The target is a GNAT family acetyltransferase from unclassified Hyphomicrobiales.

Target sequence: MTGVPVGPRVGFRDLVPADTDAILDLWVAAWSAAMPMIDFEARREWFRDWLAQLRQEGFALRGAVEGKDGLDTDGPVIGFIALSPPRRHLDHIALKPDRWGSGLGAALLAEAKRLSPQGLVLDVNQANHRAVAFYEKQGFRRLRADRNPNSGLATWWYVWGDAEPPPRVASGE

Starting minibinder: NPDEPVDLELIFKDEDLLEAIYEFLKANGVKEFKIEEKDGYYYVTVRASNKIIDNLFKAIEDFLKQ

This is the structural model for those sequences.
Amino acid sequence: MTGVPVGPRVGFRDLVPADTDAILDLWVAAWSAAMPMIDFEARREWFRDWLAQLRQEGFALRGAVEGKDGLDTDGPVIGFIALSPPRRHLDHIALKPDRWGSGLGAALLAEAKRLSPQGLVLDVNQANHRAVAFYEKQGFRRLRADRNPNSGLATWWYVWGDAEPPPRVASGE
Amino acid sequence: NPDEPVDLELIFKDEDLLEAIYEFLKANGVKEFKIEEKDGYYYVTVRASNKIIDNLFKAIEDFLKQ
Repeated sequence: MTGVPVGPRVGFRDLVPADTDAILDLWVAAWSAAMPMIDFEARREWFRDWLAQLRQEGFALRGAVEGKDGLDTDGPVIGFIALSPPRRHLDHIALKPDRWGSGLGAALLAEAKRLSPQGLVLDVNQANHRAVAFYEKQGFRRLRADRNPNSGLATWWYVWGDAEPPPRVASGE
Repeated sequence: NPDEPVDLELIFKDEDLLEAIYEFLKANGVKEFKIEEKDGYYYVTVRASNKIIDNLFKAIEDFLKQ
């Protein structure tokens, strides 16, 4: 590997309650990058409640941390995934906005595959064309259309390996 | 009180996010909203119940996840 650039070091670890403020900071940064004129710091407690709900639904958080010389897990949390291995369900990939296009999204998804090696299932809004392209590039295949029950928005279920979305509720009921 | 009306202003650049927000507002029967484009930003103002606003933020978060 002589002469090949070495990218930034990224390690992975489980995120625990002591990491909550780091997760909230990351979320505030990501939303602020998407909607820069809104004070998302003022909405921090809403996201704290969301994290609690995600945990109640059986999702664990796995964080990406930037490495430091000679020290384990010293670096800042720069991204995370929310994953339910028993359901093979990847709910969430989040990363700092300044890491978009850096390969971190692919690294987080590779970690999800490592943690759920038999397969993964996820949904994505059909309007989110960038995310659709990302998952297809990462070897996910489109399985079916669905609808987010809370928002009514159209979604795609995507699958990698051996995984199935939740069963559909019969329409017309 | 989840039924109390709230005023919200959203300001952003992403056209795909605008499409998702508009779909949400229509799907949820929100009647009091306005969409403007100014200086390369979209300005969406919404008056809706706290319950609907909470669900709107969940929909935006769902959109923003990778």

All structures and binding outcomes here are computer predictions, not measurements.

## Round 1: A27V and L64M

Binder Ala27, in helix 1, has no steady target contact, while Leu64, in helix 2, rests against target Trp31 and Ala34. With both changes the binder ranks far higher and becomes the working design.

Val27 reaches target Gly152, and Met64 keeps the leucine's partners. Nearby, binder Lys65 gains a backbone-to-backbone hydrogen bond with target Ile93. Both helices may be seated better, though neither change can be credited alone.

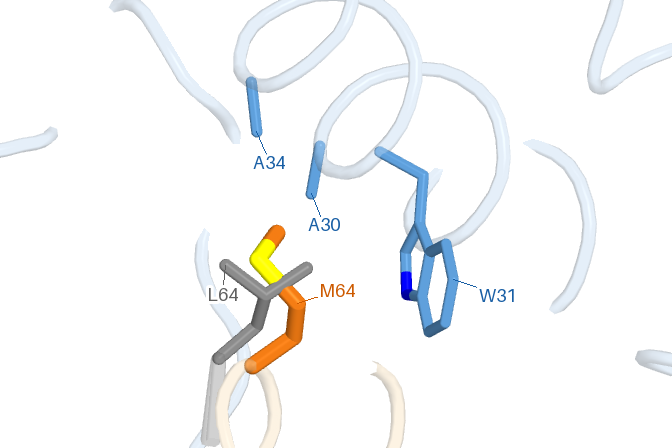
L64M beside target Ala30, Trp31 and Ala34, with the old side chain gray, the new one orange and the target blue. In every panel, a dashed line is a polar contact in that particular model; a bond that most other predictions lack is treated as absent in the text.

## Round 2: Q66H

The binder's terminal Gln66 touches target Val124 and hydrogen bonds to the backbone of Asp123. Histidine ranks higher and is carried forward.

His66 keeps both contacts, adds packing with target Leu122 and Tyr135, and hydrogen bonds to Tyr135 and, through its own backbone, Arg130. A ring that can both pack and hydrogen bond probably suits this partly polar site, outweighing a lost salt bridge between binder Glu23 and target Arg147.

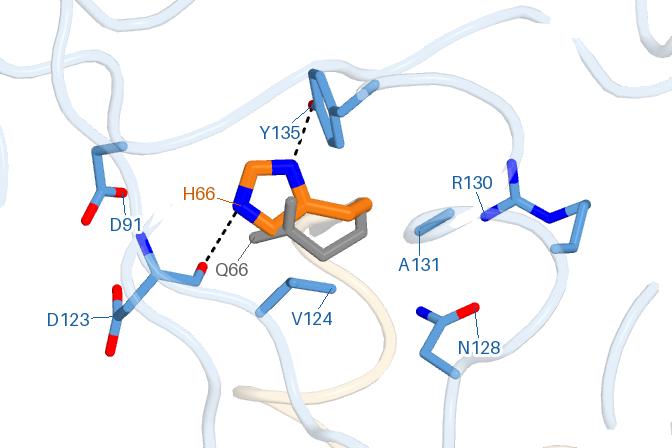
Q66H among target Asp123, Val124, Arg130 and Tyr135.

## Round 3: F33Y and E61F

Binder Phe33, in strand 2, makes no lasting contact, and Glu61, in helix 2, lies against target Trp31 and Trp50. The pair ranks higher, so both changes join the working design.

Tyr33 stays off the interface, whereas Phe61 meets target Trp27, Trp31, Trp50 and His92. Replacing a charge with a nonpolar ring in this aromatic pocket is the likelier explanation, although this round does not separate the changes.

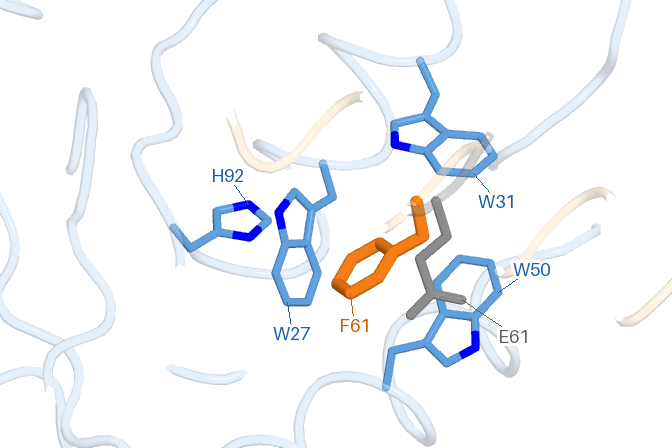
E61F with target Trp27, Trp31, Trp50 and His92.

## Round 4: F63Y and K65N

In helix 2, binder Phe63 contacts target Asn125, Ala127 and Asn128, while Lys65 lies along target His92 and forms a salt bridge with Asp91. This variant ranks far lower and is dropped.

Tyr63 retains only target Asn128, and Asn65 loses the salt bridge, though both keep their backbone hydrogen bonds. The cost could come from the missing charge pair, the reduced ring packing or both.

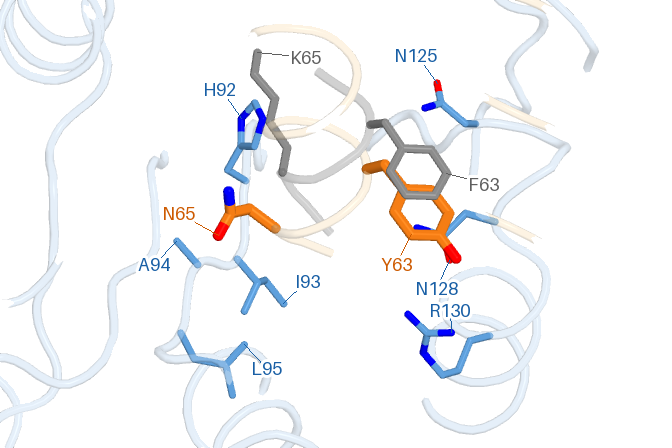
F63Y and K65N near target His92, Ile93, Asn125 and Asn128.

## Round 5: K13N and M64Q

Lys13, in a binder loop, only grazes target Ala34, and binder Met64 sits against target Trp31. The result ranks far lower, leaving the working design as it is.

Asn13 has no steady contact, and Gln64 still meets Trp31. A polar amide probably suits that hydrophobic surface less well than methionine, but the loop change may contribute too.

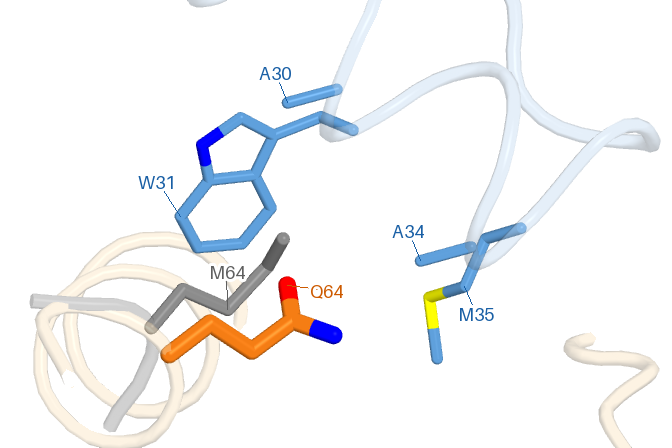
M64Q beside target Ala30, Trp31, Ala34 and Met35.

## Round 6: I11V and Y41W

Binder Ile11, in strand 1, leans on target Met37, and Tyr41, in strand 3, brushes target Pro36. The ranking hardly moves, and neither change is kept.

Val11 holds the Met37 contact, and the larger Trp41 settles against Pro36. Extra packing on this target loop appears to bring little.

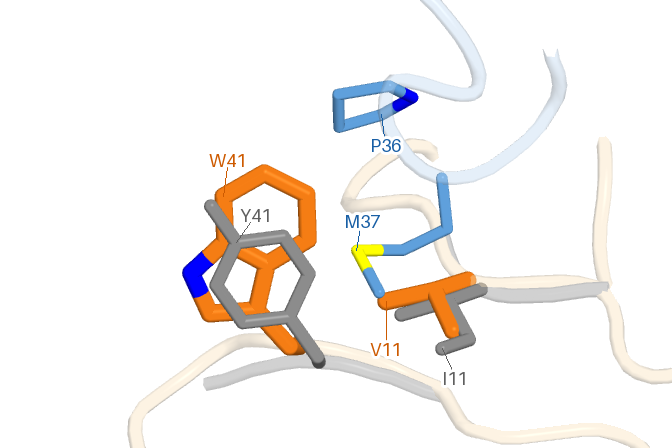
I11V and Y41W at target Pro36 and Met37.

## Round 7: L10M and I11V

On binder strand 1, Leu10 lightly touches target Met35 and Ile38, next to Ile11 on target Met37. This combination ranks about level with the working design and is set aside.

Met10 makes firmer contact with Met35, and Val11 still reaches Met37. Both swaps preserve hydrophobic character, which may be why they are tolerated.

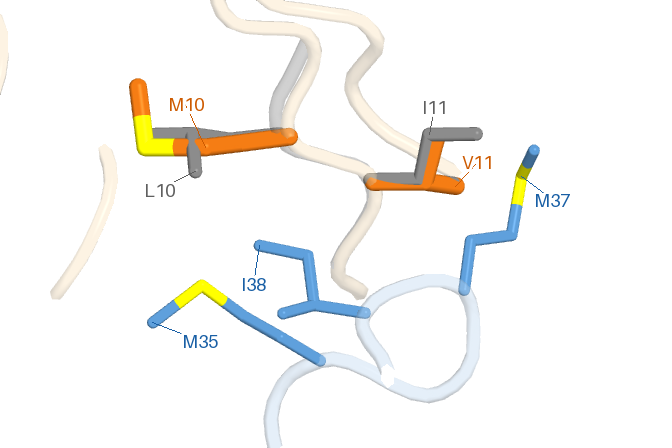
L10M and I11V along target Met35, Met37 and Ile38.

## Round 8: A20L and K58N

Binder Ala20, in helix 1, just reaches target Ala127 and Leu153, while Lys58, in helix 2, lies on target Trp50. There is no real shift in rank, so the working design stands.

Leu20 fits against target Asn125, Ala127 and Leu153, while Asn58 leaves Trp50 and only skims target Trp46. A gain might be cancelling a loss, or both changes might be neutral.

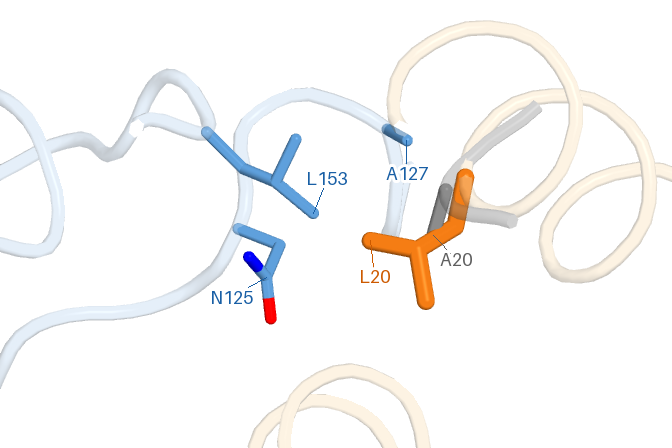
A20L facing target Asn125, Ala127 and Leu153.

## Round 9: A20L

Binder Ala20, with its faint contacts to target Ala127 and Leu153, now changes alone. The design ranks about the same, and alanine stays.

Leu20 again meets target Asn125, Ala127 and Leu153, but binder Phe63 trades its packing with Asn125 for a backbone hydrogen bond, and binder His66 loses some contacts. The added bulk seems to redistribute interactions, which argues against a hidden gain in round 8.

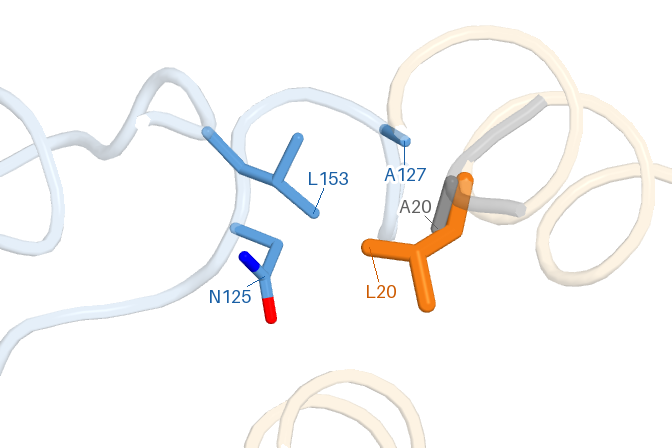
A20L with target Asn125, Ala127 and Leu153.

## Round 10: L8Q and K26Q

Neither Leu8 in binder strand 1 nor Lys26 in helix 1 touches the target consistently. Two glutamines leave the rank essentially unchanged and are not adopted.

Gln8 comes just within reach of target Ile38 and Arg43, and Gln26 finds no steady partner. Both positions look peripheral.

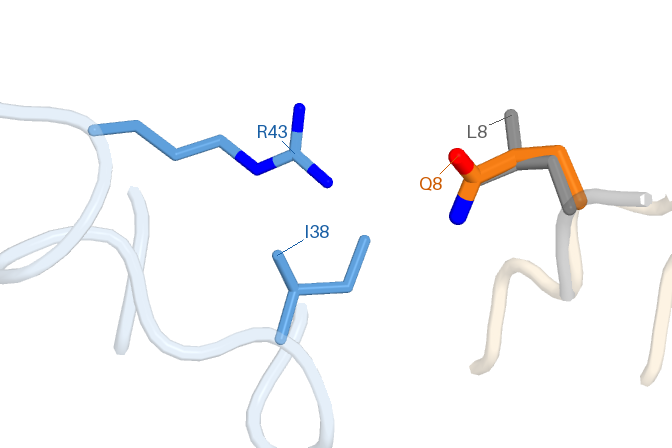
L8Q near target Ile38 and Arg43.

## Round 11: E9D and A20P

Binder Glu9, in strand 1, grazes target Ile38, as Ala20 does target Ala127 and Leu153. Together the changes rank far lower and are discarded.

The new residues keep those faint contacts, but binder Asp16 loses its packing with target Ala127 and Asn128 and its hydrogen bond to the His129 backbone. Proline lacks the amide hydrogen that would normally bond to residue 16, a turn earlier, so a disturbed helix 1 is plausible. An effect of E9D cannot be excluded.

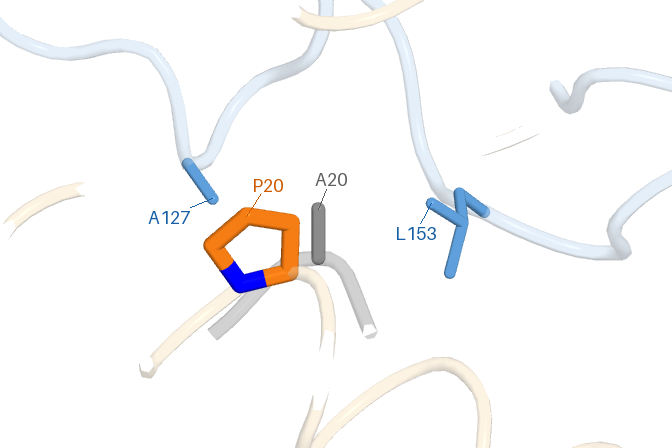
A20P opposite target Ala127 and Leu153.

## Round 12: I11V and K58N

Binder Ile11 contacts target Met37, and binder Lys58 contacts target Trp50. Changing both ranks neither appreciably higher nor lower, and the working design is retained.

Val11 stays on Met37, while Asn58 gives up Trp50 for a glancing contact with target Trp46. The lysine's packing appears dispensable.

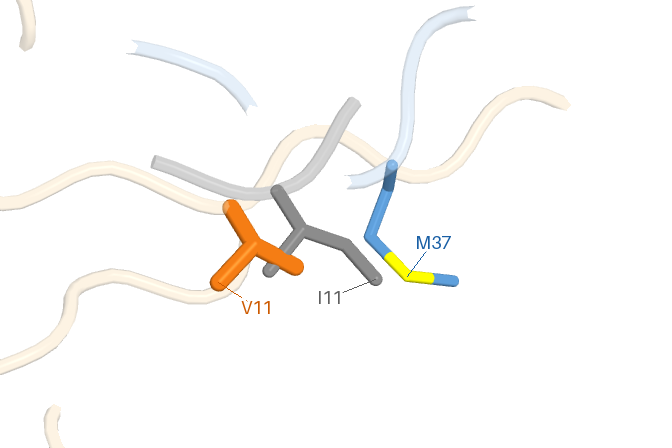
I11V next to target Met37.

## Round 13: Y41W

Binder Tyr41 makes only marginal contact with target Pro36. Tryptophan alone ranks on a par with it and is not taken up.

Trp41 lies more fully against the proline, as in round 6. Aromatic rings often pair well with proline, but here the contact brings no evident gain in predicted binding.

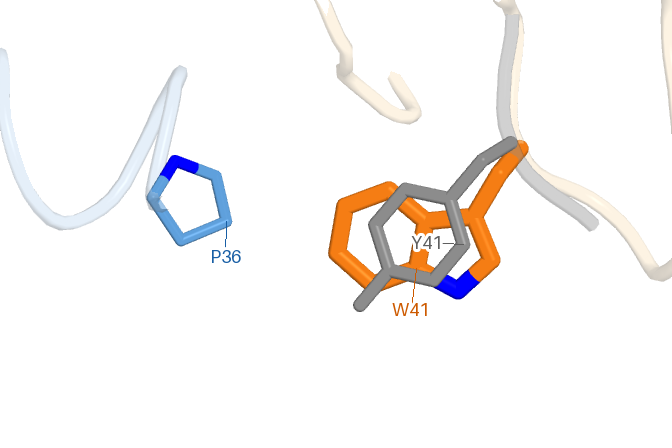
Y41W beside target Pro36.

## Round 14: L10M

Binder Leu10 sits at the fringe of target Met35 and Ile38. With methionine the rank holds steady, so leucine remains.

Met10 rests on Met35, as in round 7. Either hydrophobic side chain seems adequate here.

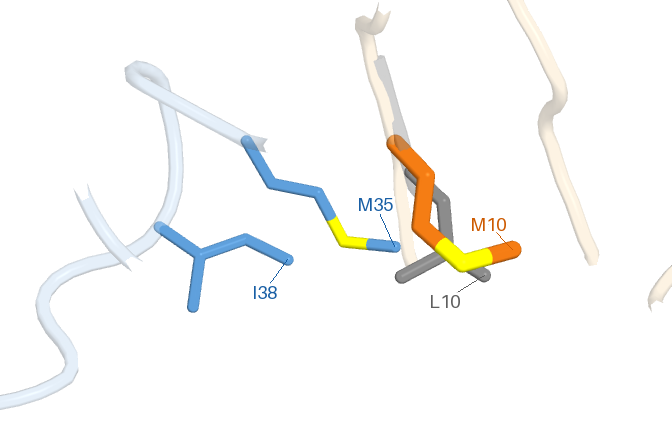
L10M near target Met35 and Ile38.

## Round 15: I11V

Binder Ile11, which lies against target Met37, is shortened by one carbon. The variant ranks much like the working design and is not kept.

Val11 preserves the contact, suggesting that a smaller branched side chain covers this spot well enough.

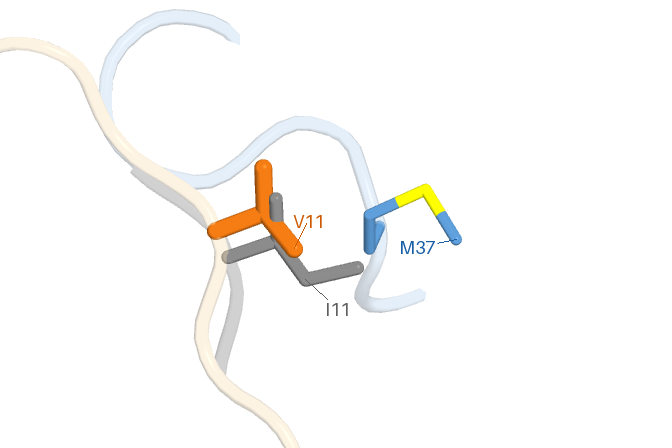
I11V against target Met37.

## Round 16: L8Q and K58N

Binder Leu8 has no regular target partner, while Lys58 rests on target Trp50. The pair comes out about even in rank, and neither change carries forward.

Gln8 brushes target Ile38 and Arg43, and this time Asn58 hydrogen bonds to Trp50. That bond is absent in rounds 8 and 12, which rank similarly, so it probably adds little.

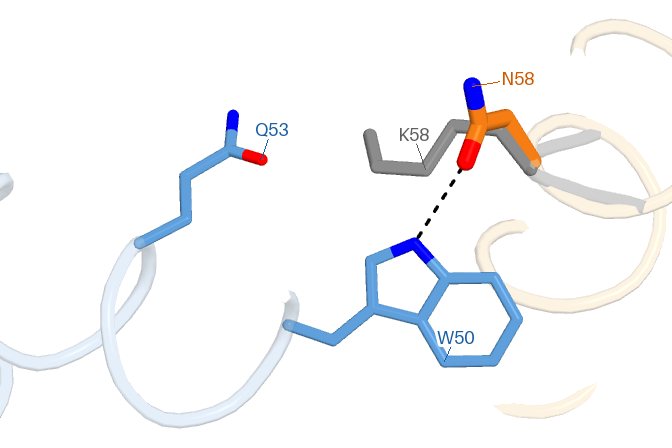
K58N with target Trp50 and Gln53.

## Round 17: I11V and N28Q

Binder Ile11 touches target Met37, and Asn28, in helix 1, hydrogen bonds to the backbone of target Ser151. The rank is about the same, and the working design stays.

Val11 and Gln28 each keep the original interaction. The longer amide can apparently reach the same backbone without benefit or penalty.

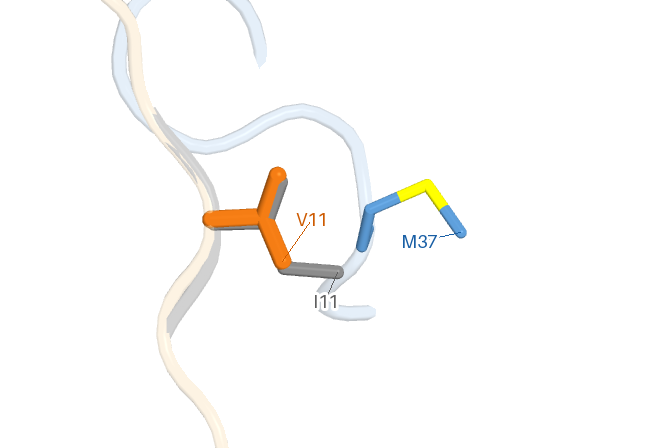
I11V alongside target Met37.

## Round 18: D16M

Binder Asp16, in helix 1, nestles against target Ala127, Asn128 and His129 and hydrogen bonds to the backbone of His129 and Arg130. Methionine ranks far lower and is rejected.

Met16 touches target Asn128, His129 and Arg130 but makes neither hydrogen bond. A target helix begins at His129, and exposed backbone amides at a helix start welcome a carboxylate. Losing that cap probably explains the drop, and fits round 11.

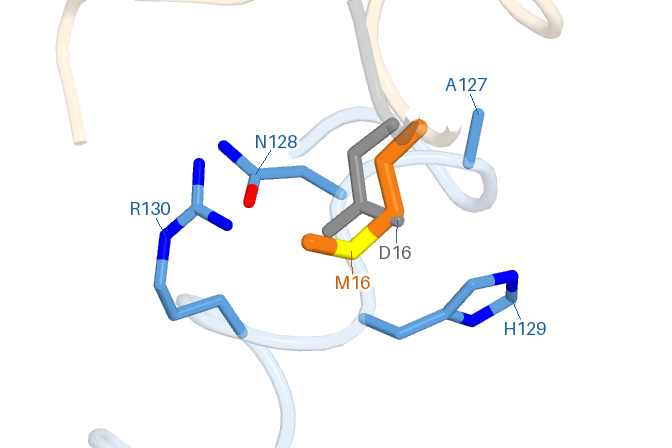
D16M at target Ala127, Asn128, His129 and Arg130.

## Round 19: F61H

Binder Phe61 occupies the pocket formed by target Trp27, Trp31, Trp50 and His92. With histidine the design ranks far lower, so phenylalanine stays.

His61 hydrogen bonds to target Trp27 and contacts Trp31, Trp46 and Phe47, but loses Trp50 and His92. The smaller, more polar ring likely fills the pocket less well, and its hydrogen bond does not compensate.

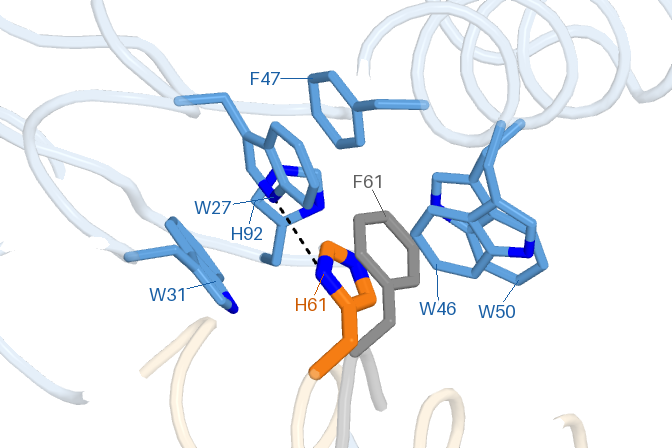
F61H among target Trp27, Trp31, Trp46, Phe47, Trp50 and His92.

## What the predictions favor

The best design overall is the one from round 3, carrying A27V, F33Y, E61F, L64M and Q66H. It ranks far higher than the start, and its interface is predicted with confidence.

Final sequence: NPDEPVDLELIFKDEDLLEAIYEFLKVNGVKEYKIEEKDGYYYVTVRASNKIIDNLFKAIFDFMKH

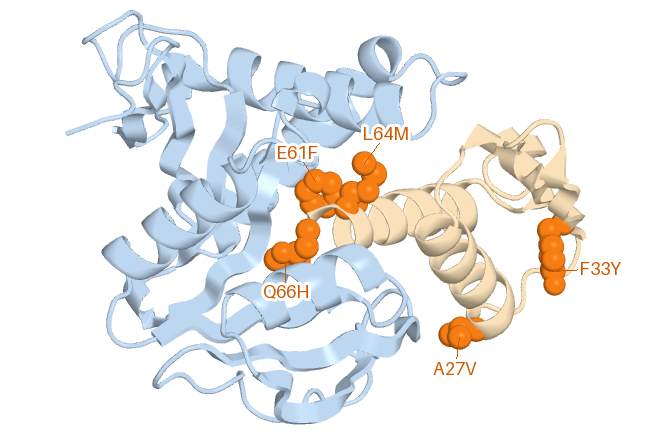
The final complex, with the target pale blue, the binder pale orange and side chains that differ from the start as orange spheres.

The predictions favor a binder anchored by the end of helix 2 and its tail. Single changes support phenylalanine at binder position 61 in the target's tryptophan pocket, and histidine at 66 against target Val124 and Tyr135. Paired changes suggest, less directly, methionine at 64 on target Trp31, phenylalanine at 63 by target Asn125 and Ala127, and lysine at 65 opposite target Asp91.

On helix 1, the clearest preference is for aspartate at 16, bonding to the backbone of target His129 and Arg130. Valine at 27 may also help. Along the target loop from Met35 to Ile38, the hydrophobic residues tried at binder positions 10, 11 and 41 serve about equally, and positions 8, 26, 28 and 58 tolerate the swaps made.

The predictions argue against a polar ring at 61 or a hydrophobic replacement for Asp16, and probably against proline at 20, a polar amide at 64 and losing the charge at 65. Extra bulk at the rim, as at positions 20 and 41, adds contact without improving predicted binding.